A protein surface rich in lysine and arginine poses an awkward problem: its charges are well solvated, and a binder must repay the water it displaces with well-placed partners. The site considered here, on the counting factor associated protein D-like from oysters (Ostreidae), combined such charges with exposed valines on β-strands and a neighbouring, mostly polar loop.

Target sequence: MAVGKILLTIILVKSVWSTSLRDNVPLWGNSYTVEGVLQLPYAELKEPFTAYYDATTNQSRIDYYGDLVVTMQLQAKNTSIKIAYMTTELVLNKKSCFLVNGSSPIQSVLPDLTDFKKVGQDSIGSTMTDKWVRVMTHGKKKNTYTMWVDSETSAPVRYEMMGYDTLLGSHYDKYYLDYSNFQNKTLNASVFDYTSFGLTCSGFPGPGVSERRVLINPMVEYLNG

Starting nanobody (VHH) sequence: EVKLVESGGGLVQPGGSLRLSCAASGSIFSFNEMGWYRQTPGKQRDLVADIFSSGDTLYGDSVKGRFTISRDNTKNTVYLQMNSLKPEDTAVYYCYGQGLLGKDYWGQGTQVTVSS

Folding the sequences together gives this model.
């Protein structure tokens, strides 16, 4: 008991001290909801989403296109869930629940800004924002990550990645997310109750297809690097 | 012990130029990045310029196009060429370095004053 309290205090003090010595990096909190649109301009794709993130209970949920696709990472239950419409041999557009046992990290739609630098302010629409930037280079590829954060509320506004290939002299990738309705709040446990959809969940139904590929959301991979 | 020492600050007229230098002691020590921040009384430190071991640079929006950061890899020294200086560039300029293990190092600061 006493040793655990000492360790927790030391960790908290170091974290606060490190943050206060550089920039006051925006923090999203341990529990949040947010809506947004992922945009992949090179693929001409727009993907609206609603995200629920709870690090205190190690659970996350991301819904795409309303609730047309629902994904959950329930680490405390060692379970990943995907609810989506599937076409089978006999049934078109059947709403189906897929459950995979296995620990996957909970998924955030907001990046960790710890290594970002505040470079100034910019307006997005009528919103004045603080602009945070990180540059990463691996070989011939230079990725520039930009997060715009509401200057008044500290809510996320836009996150962008611009990928540049110095060998080809051109951009090889670009994506951005426009956020809205960010709320740092405690989440009701019912948000993560997949049984409320009234579906029987099963393992992946087809031979030769990886269960992980069905449950992994490519957009989250962009955000987690 | 690693120390960062700035030089090159001073008084200059608007439109003028200055070159800041920052040298790190300990030739066997390397930095993931080196850079410059500035601070006016009562405000937080603002990023001026940063340069990474890869050679990539990052500038604060208010100085982009006017200031140039460069690094001498053989000396653990970073330079800031400040051109087209404005009164709003008046501040204490701090050298910054991040060591390979993530520790932050700060210089003592050098005053830059831009006034007629």

None of these binders was made or assayed, and all structures and binding effects were computed. Residues are numbered sequentially along each chain, not by an antibody scheme.

In the starting model, binder Glu33 and Asp50 formed salt bridges with target Lys117, while Tyr37 hydrogen-bonded to it and Leu47 lay against it. Binder Asp56, Leu58 and Asp61 covered the strands, and Tyr96 and Asp104 of CDR3 met target Arg22 in the loop. Each variant was made from the incumbent, the best design up to that point.

## Variant 1: Y96F, Q98E, D104R

These CDR3 replacements all lay near target Arg22, which Tyr96 had rested against, Gln98 had grazed and Asp104 had held in a salt bridge. The variant was predicted to bind more tightly and became the incumbent.

In a shifted pose, Glu98 took over the bridge to Arg22, and Phe96 had no stable contact. Arg104 hydrogen-bonded to the backbone of target Leu21, despite the nearby positive charges of Arg22 and Lys117, and binder Tyr37 gained a hydrogen bond to target Asp23. The new polar contacts may have outweighed that repulsion, although no single replacement could be credited.

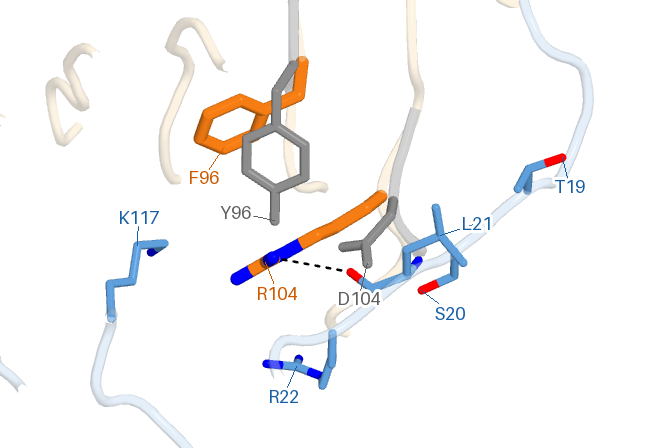
D104R and Y96F near target Thr19 to Arg22 and Lys117, with the old binder laid onto the new pose (old side chains gray, new ones orange, target residues blue). Only one of the repeated predictions is pictured each time, with dashes for its possible hydrogen bonds; the description keeps to bonds found in a majority of the models.

## Variant 2: R104W

Tryptophan replaced binder Arg104, the hydrogen-bond partner of the target's Leu21 backbone. Computed binding went down sharply, and arginine stayed. No reliable pose emerged; possibly a rigid indole could not fit beside the polar loop as the flexible arginine had.

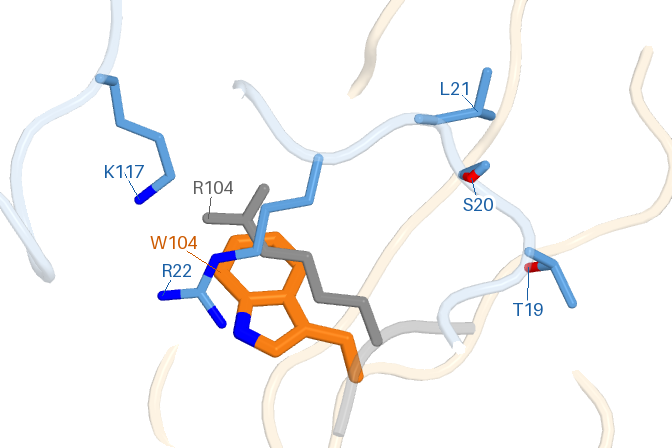
R104W beside target Thr19, Ser20, Leu21, Arg22 and Lys117.

## Variant 3: Y59W

Tyr59 of CDR2, which only brushed target Val119, was enlarged to tryptophan. The replacement was predicted to be very harmful and was discarded. The binder could no longer be placed with confidence. So marginal a contact did not explain the loss, which may have arisen within the nanobody itself.

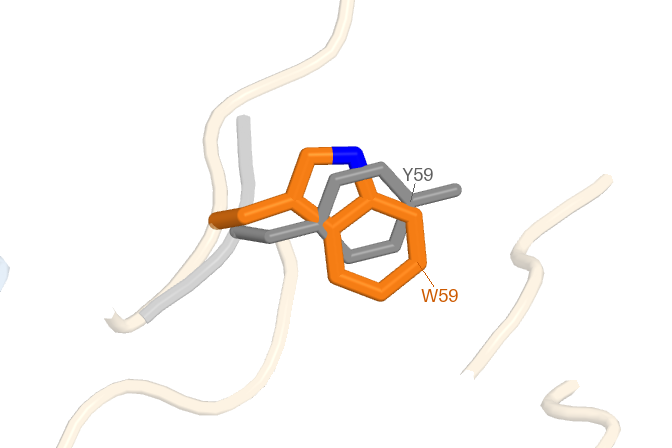
Y59W laid onto the incumbent's pose, with no target residue near enough to be drawn.

## Variant 4: S53T, G99L, L101G

None of these binder positions, Ser53 in CDR2 or Gly99 and Leu101 in CDR3, had a lasting contact with the target. Computed binding went up, and all three replacements were carried forward.

The new residues likewise made no steady contact, but binder Arg104 exchanged its hydrogen bond to target Leu21 for a salt bridge with Asp23. Because glycine permits unusual backbone angles, moving it may have reshaped CDR3, though a contribution from S53T could not be excluded.

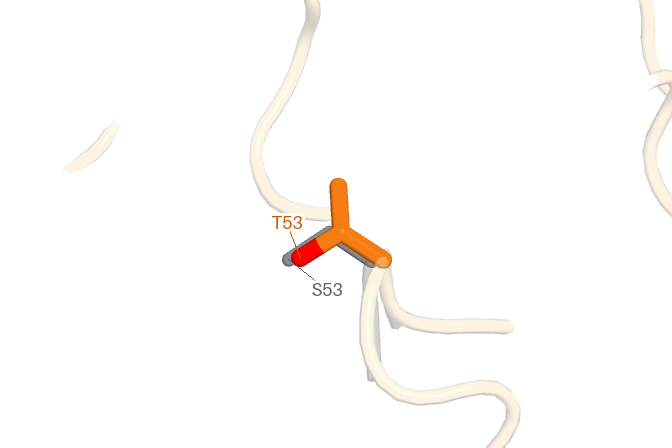
S53T, with the old binder laid onto the new pose and no target residue within drawing range.

## Variant 5: D56H, L58Y, Y59I

In CDR2, Asp56 had touched target Val135 and hydrogen-bonded to Thr137, Leu58 had lain on Val119 and Val133, and Tyr59 had skimmed Val119. With all three replaced, the nanobody was predicted to bind far more weakly, so the incumbent stood. No trustworthy complex was obtained. Larger rings at positions 56 and 58 may have crowded the strands, but their effects were not separated from that of Y59I.

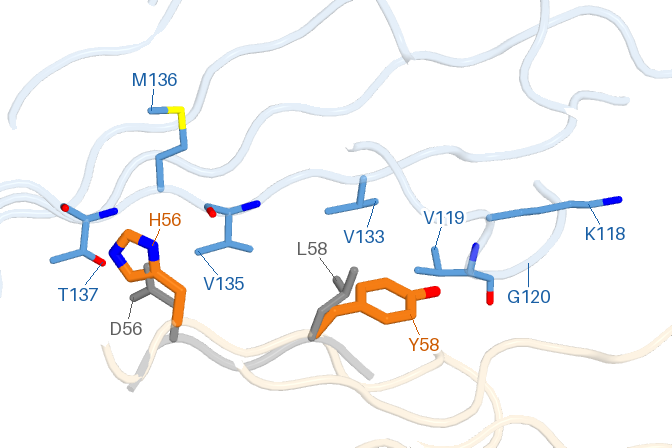
D56H and L58Y laid onto the incumbent's pose, near target residues including Val119, Val133, Val135 and Thr137.

## Variant 6: E98I

Isoleucine replaced binder Glu98, which in the model of this incumbent made only glancing contact with target Lys117. Computed binding fell steeply, and glutamate was retained.

The pose shifted, Ile98 still grazed Lys117, and binder Arg104 was no longer close to that lysine. Direct contacts explained little. The carboxylate may have offset the positive charge gathered here even without a steady salt bridge, which a hydrocarbon could not do.

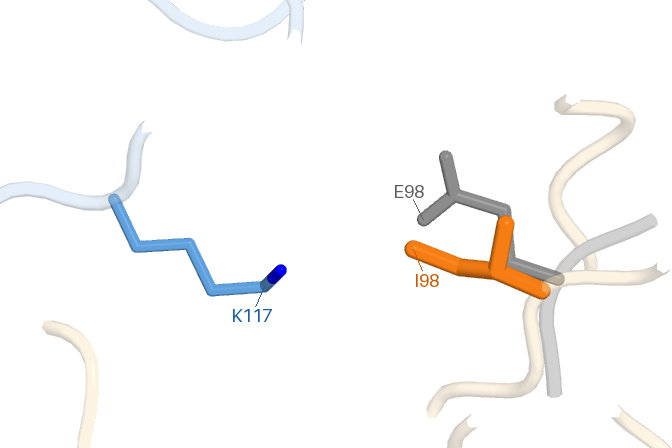
E98I next to target Lys117.

## Variant 7: E33D

Glu33 of CDR1, salt-bridged to target Lys117, was shortened by one methylene group. This replacement was predicted to be helpful, and it entered the incumbent. Asp33 kept the bridge. With charge unchanged, the gain plausibly came from a better fit around the lysine, or from having less side-chain motion to lose on binding.

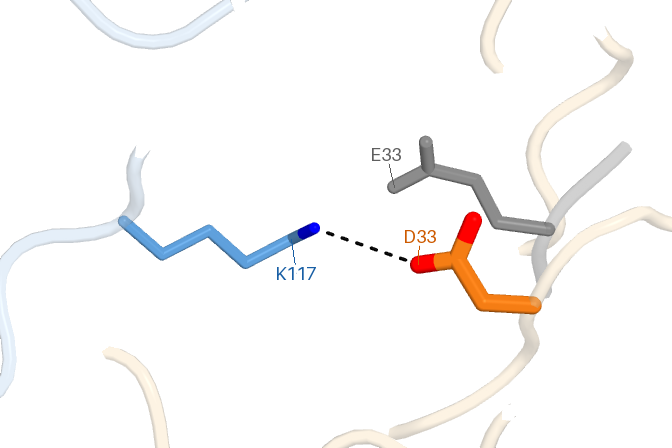
E33D with target Lys117.

## Variant 8: K103Y

Lys103 of CDR3, which rested against target Thr19, became tyrosine. The variant was predicted to bind much more weakly and was set aside.

Tyr103 scarcely reached target Ser20. Binder Arg104 and Trp106 gained hydrogen bonds to Ser20, Gly102 traded its hydrogen bond with target Arg22 for one between their backbones, and Arg104 no longer sat near the charge of Arg22. These apparently favorable changes did not account for the result; the lysine's fit against Thr19 may have mattered more.

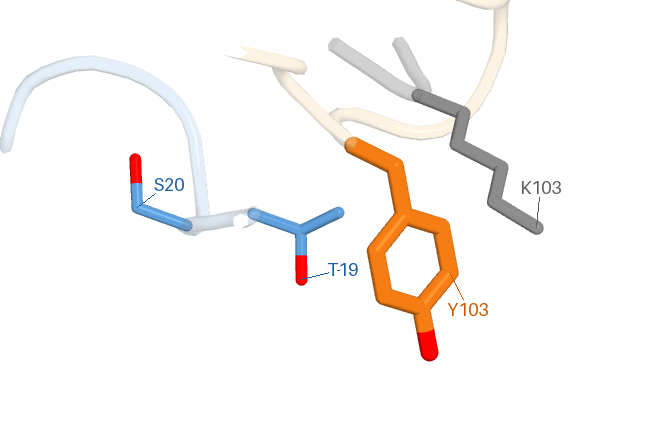
K103Y near target Thr19 and Ser20.

## Variant 9: L58V, E98N, R104Q

In the incumbent, binder Leu58 covered target Val119 and Val133, Glu98 now bridged both Arg22 and Lys117, and Arg104 paired with Asp23. Together, the replacements were predicted to be strongly harmful, and none was kept. The binding orientation was left uncertain. Neutral amides cannot form salt bridges and valine has less reach than leucine, so any of the three could have contributed.

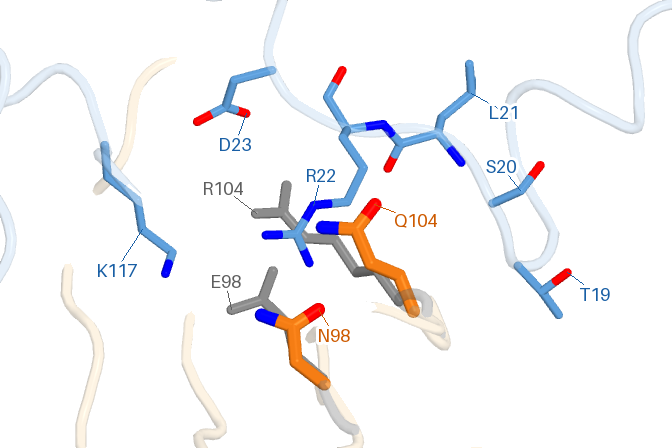
R104Q and E98N laid onto the incumbent's pose, beside target Thr19 to Asp23 and Lys117.

## Variant 10: D56F, L58V, G102Y

Binder Asp56 had contacted target Val135, Thr137 and Lys142, Leu58 had met Val119 and Val133, and the Gly102 backbone had hydrogen-bonded to Arg22. Computed binding dropped far below that of the incumbent, which remained in place. There was no credible pose to inspect. Phenylalanine lacks a group to hydrogen-bond with Thr137, valine may have loosened the packing, and tyrosine may have strained CDR3.

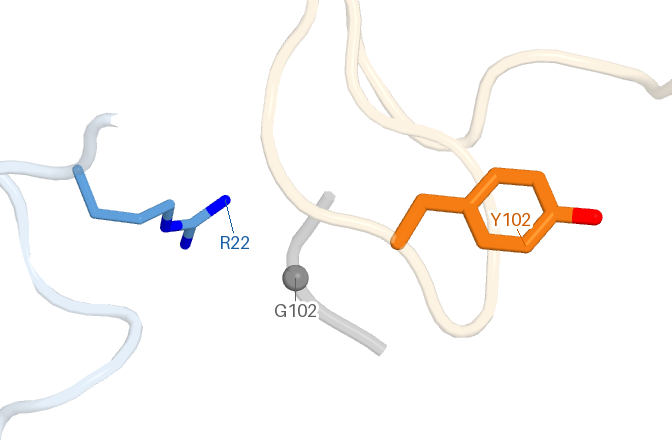
G102Y laid onto the incumbent's pose, near target Arg22.

## Variant 11: D33Y

Tyrosine took the place of binder Asp33, a salt-bridge partner of target Lys117. Much weaker binding was predicted, and aspartate stayed. The model gave no dependable placement. Since both acids had bridged to the lysine from this position, lost charge was a likely cause, perhaps compounded by the ring's bulk.

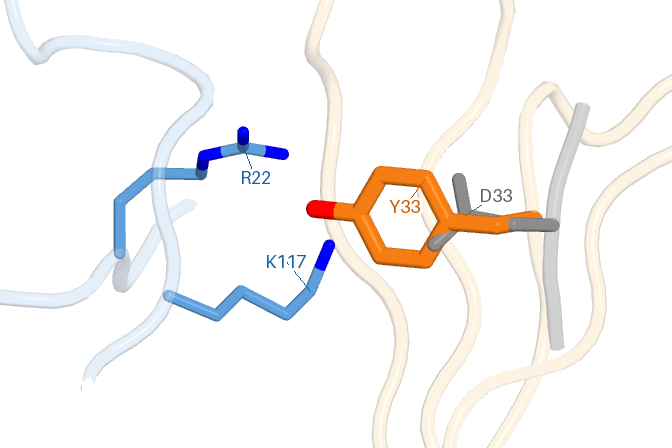
D33Y laid onto the incumbent's pose, with target Arg22 and Lys117.

## Variant 12: L58P, Y59F, R104K

These replacements altered binder Leu58 on target Val119 and Val133, Tyr59 at the edge of Val119, and Arg104 opposite Asp23. The variant was predicted to bind far more weakly and was dropped. Its pose was unresolved. Proline, which disrupts β-strand hydrogen bonding, was a natural suspect, but the two conservative replacements were not shown to be harmless.

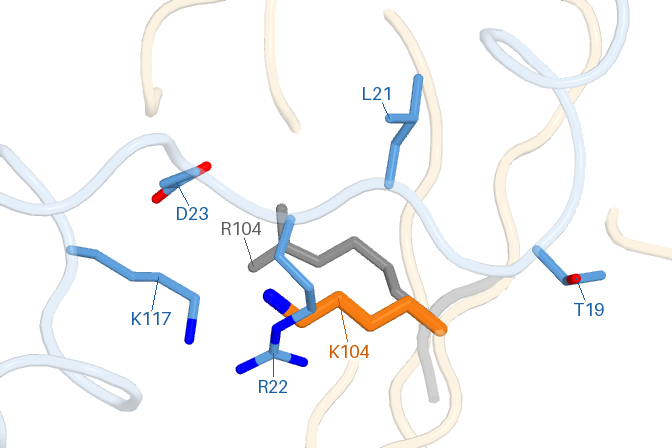
R104K laid onto the incumbent's pose, among target Thr19, Leu21, Arg22, Asp23 and Lys117.

## Variant 13: D33K, S54D, Y105P

Binder Asp33 had paired with target Lys117, Ser54 had lightly touched Thr137, and Tyr105 had leaned on Thr19. The combination was predicted to be very harmful, leaving the incumbent unchanged. No convincing complex formed in the model. Lys33 would probably repel Lys117, although the new aspartate or the proline in CDR3 could also have been responsible.

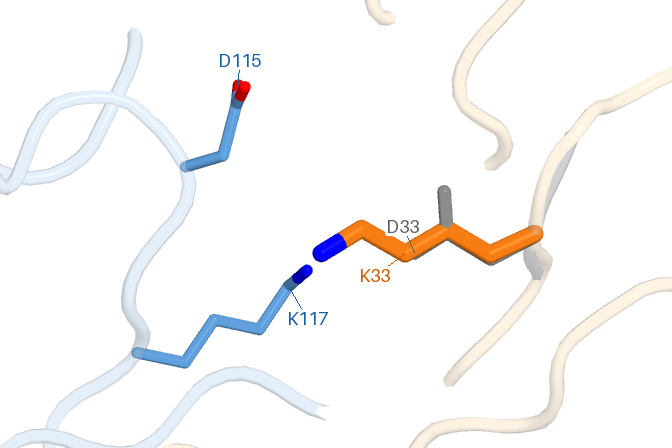
D33K laid onto the incumbent's pose, near target Asp115 and Lys117.

## Variant 14: D50H

Asp50 of CDR2, which both lay against target Lys117 and formed a salt bridge with it, became histidine. Computed binding went down by a wide margin, so Asp50 was kept. The variant had no well-defined pose. Histidine is bulkier and largely uncharged at neutral pH, and presumably could not stand in for the carboxylate.

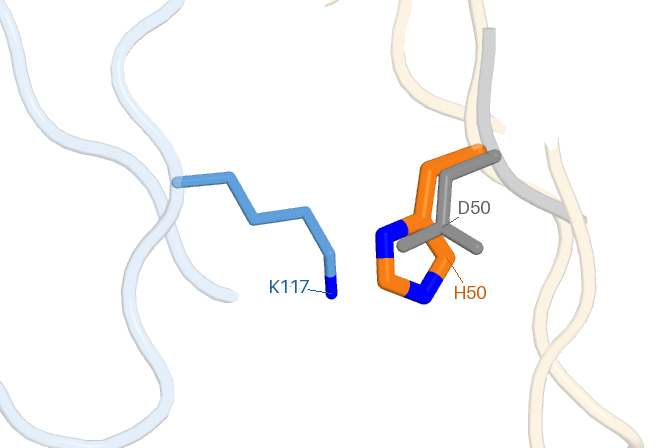
D50H laid onto the incumbent's pose, beside target Lys117.

## Variant 15: D33E, D56N, K103Q

Here binder Asp33, paired with target Lys117, reverted to glutamate. Amides replaced Asp56, which met target Val135, Thr137 and Lys142, and Lys103, which met Thr19. This nanobody was predicted to bind much more weakly and was not adopted.

Glu33 kept the salt bridge, Asn56 held Val135 and Thr137 but not Lys142, and Gln103 had no persistent contact. Target Lys117 gained contact with binder Leu58 but lost its packing with Phe96 and its bridge to Glu98, while binder Gly102 lost its hydrogen bond to Arg22. The result was consistent with the earlier preferences for Asp33 and Lys103, though the loss could not be apportioned.

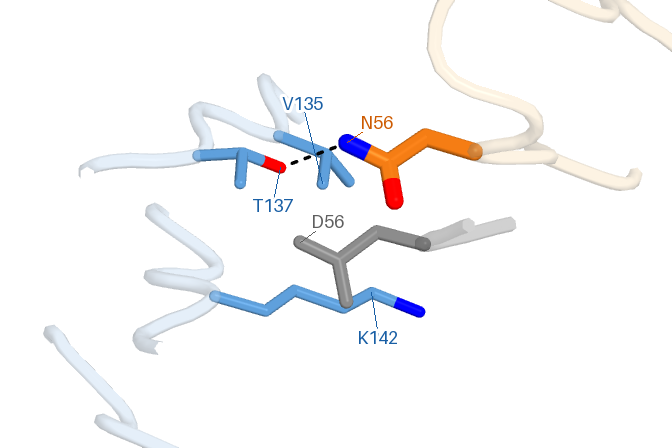
D56N with target Val135, Thr137 and Lys142.

## The resulting design

Variant 7 was the best overall. It carried E33D, S53T, Y96F, Q98E, G99L, L101G and D104R, had a confidently modelled interface, and was predicted to bind far more tightly than the starting nanobody.

Final sequence: EVKLVESGGGLVQPGGSLRLSCAASGSIFSFNDMGWYRQTPGKQRDLVADIFTSGDTLYGDSVKGRFTISRDNTKNTVYLQMNSLKPEDTAVYYCFGELLGGKRYWGQGTQVTVSS

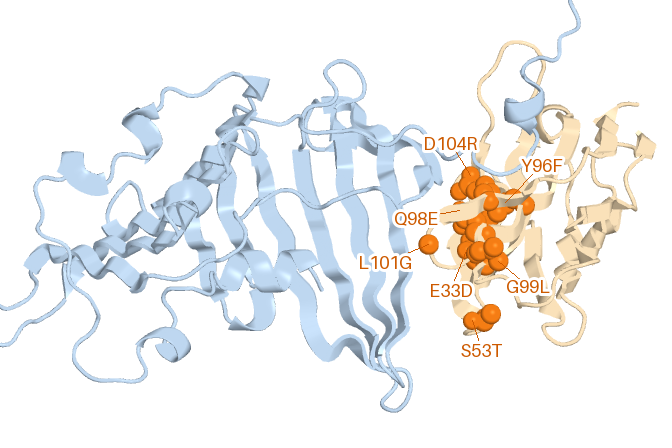
The whole final complex, with the target pale blue, the binder pale orange and the side chains that differ from the start as orange spheres.

Above all, the predictions favored acidic side chains around target Lys117: aspartate in preference to glutamate at binder position 33, aspartate at 50, and glutamate at 98, which also reached Arg22. Binder Leu47 and Phe96 packed against the same lysine. Along the strands, the favored design kept hydrophobic Leu58 on target Val119 and Val133, Asp56 at Thr137, and Asp61 at Lys131 and the Val119 backbone. Evidence there was thinner, because positions 56 and 58 were changed only in combinations and 61 was never varied.

At the target loop, the predictions favored long, flexible, basic residues over the aromatics tried, with binder Lys103 against Thr19 and Arg104 paired with Asp23, supported by binder Tyr37, Gly102, Tyr105 and Trp106. They argued against removing an acid from 33, 50 or 98, against tryptophan at 59, and against assuming that a residue with little direct contact could be freely replaced.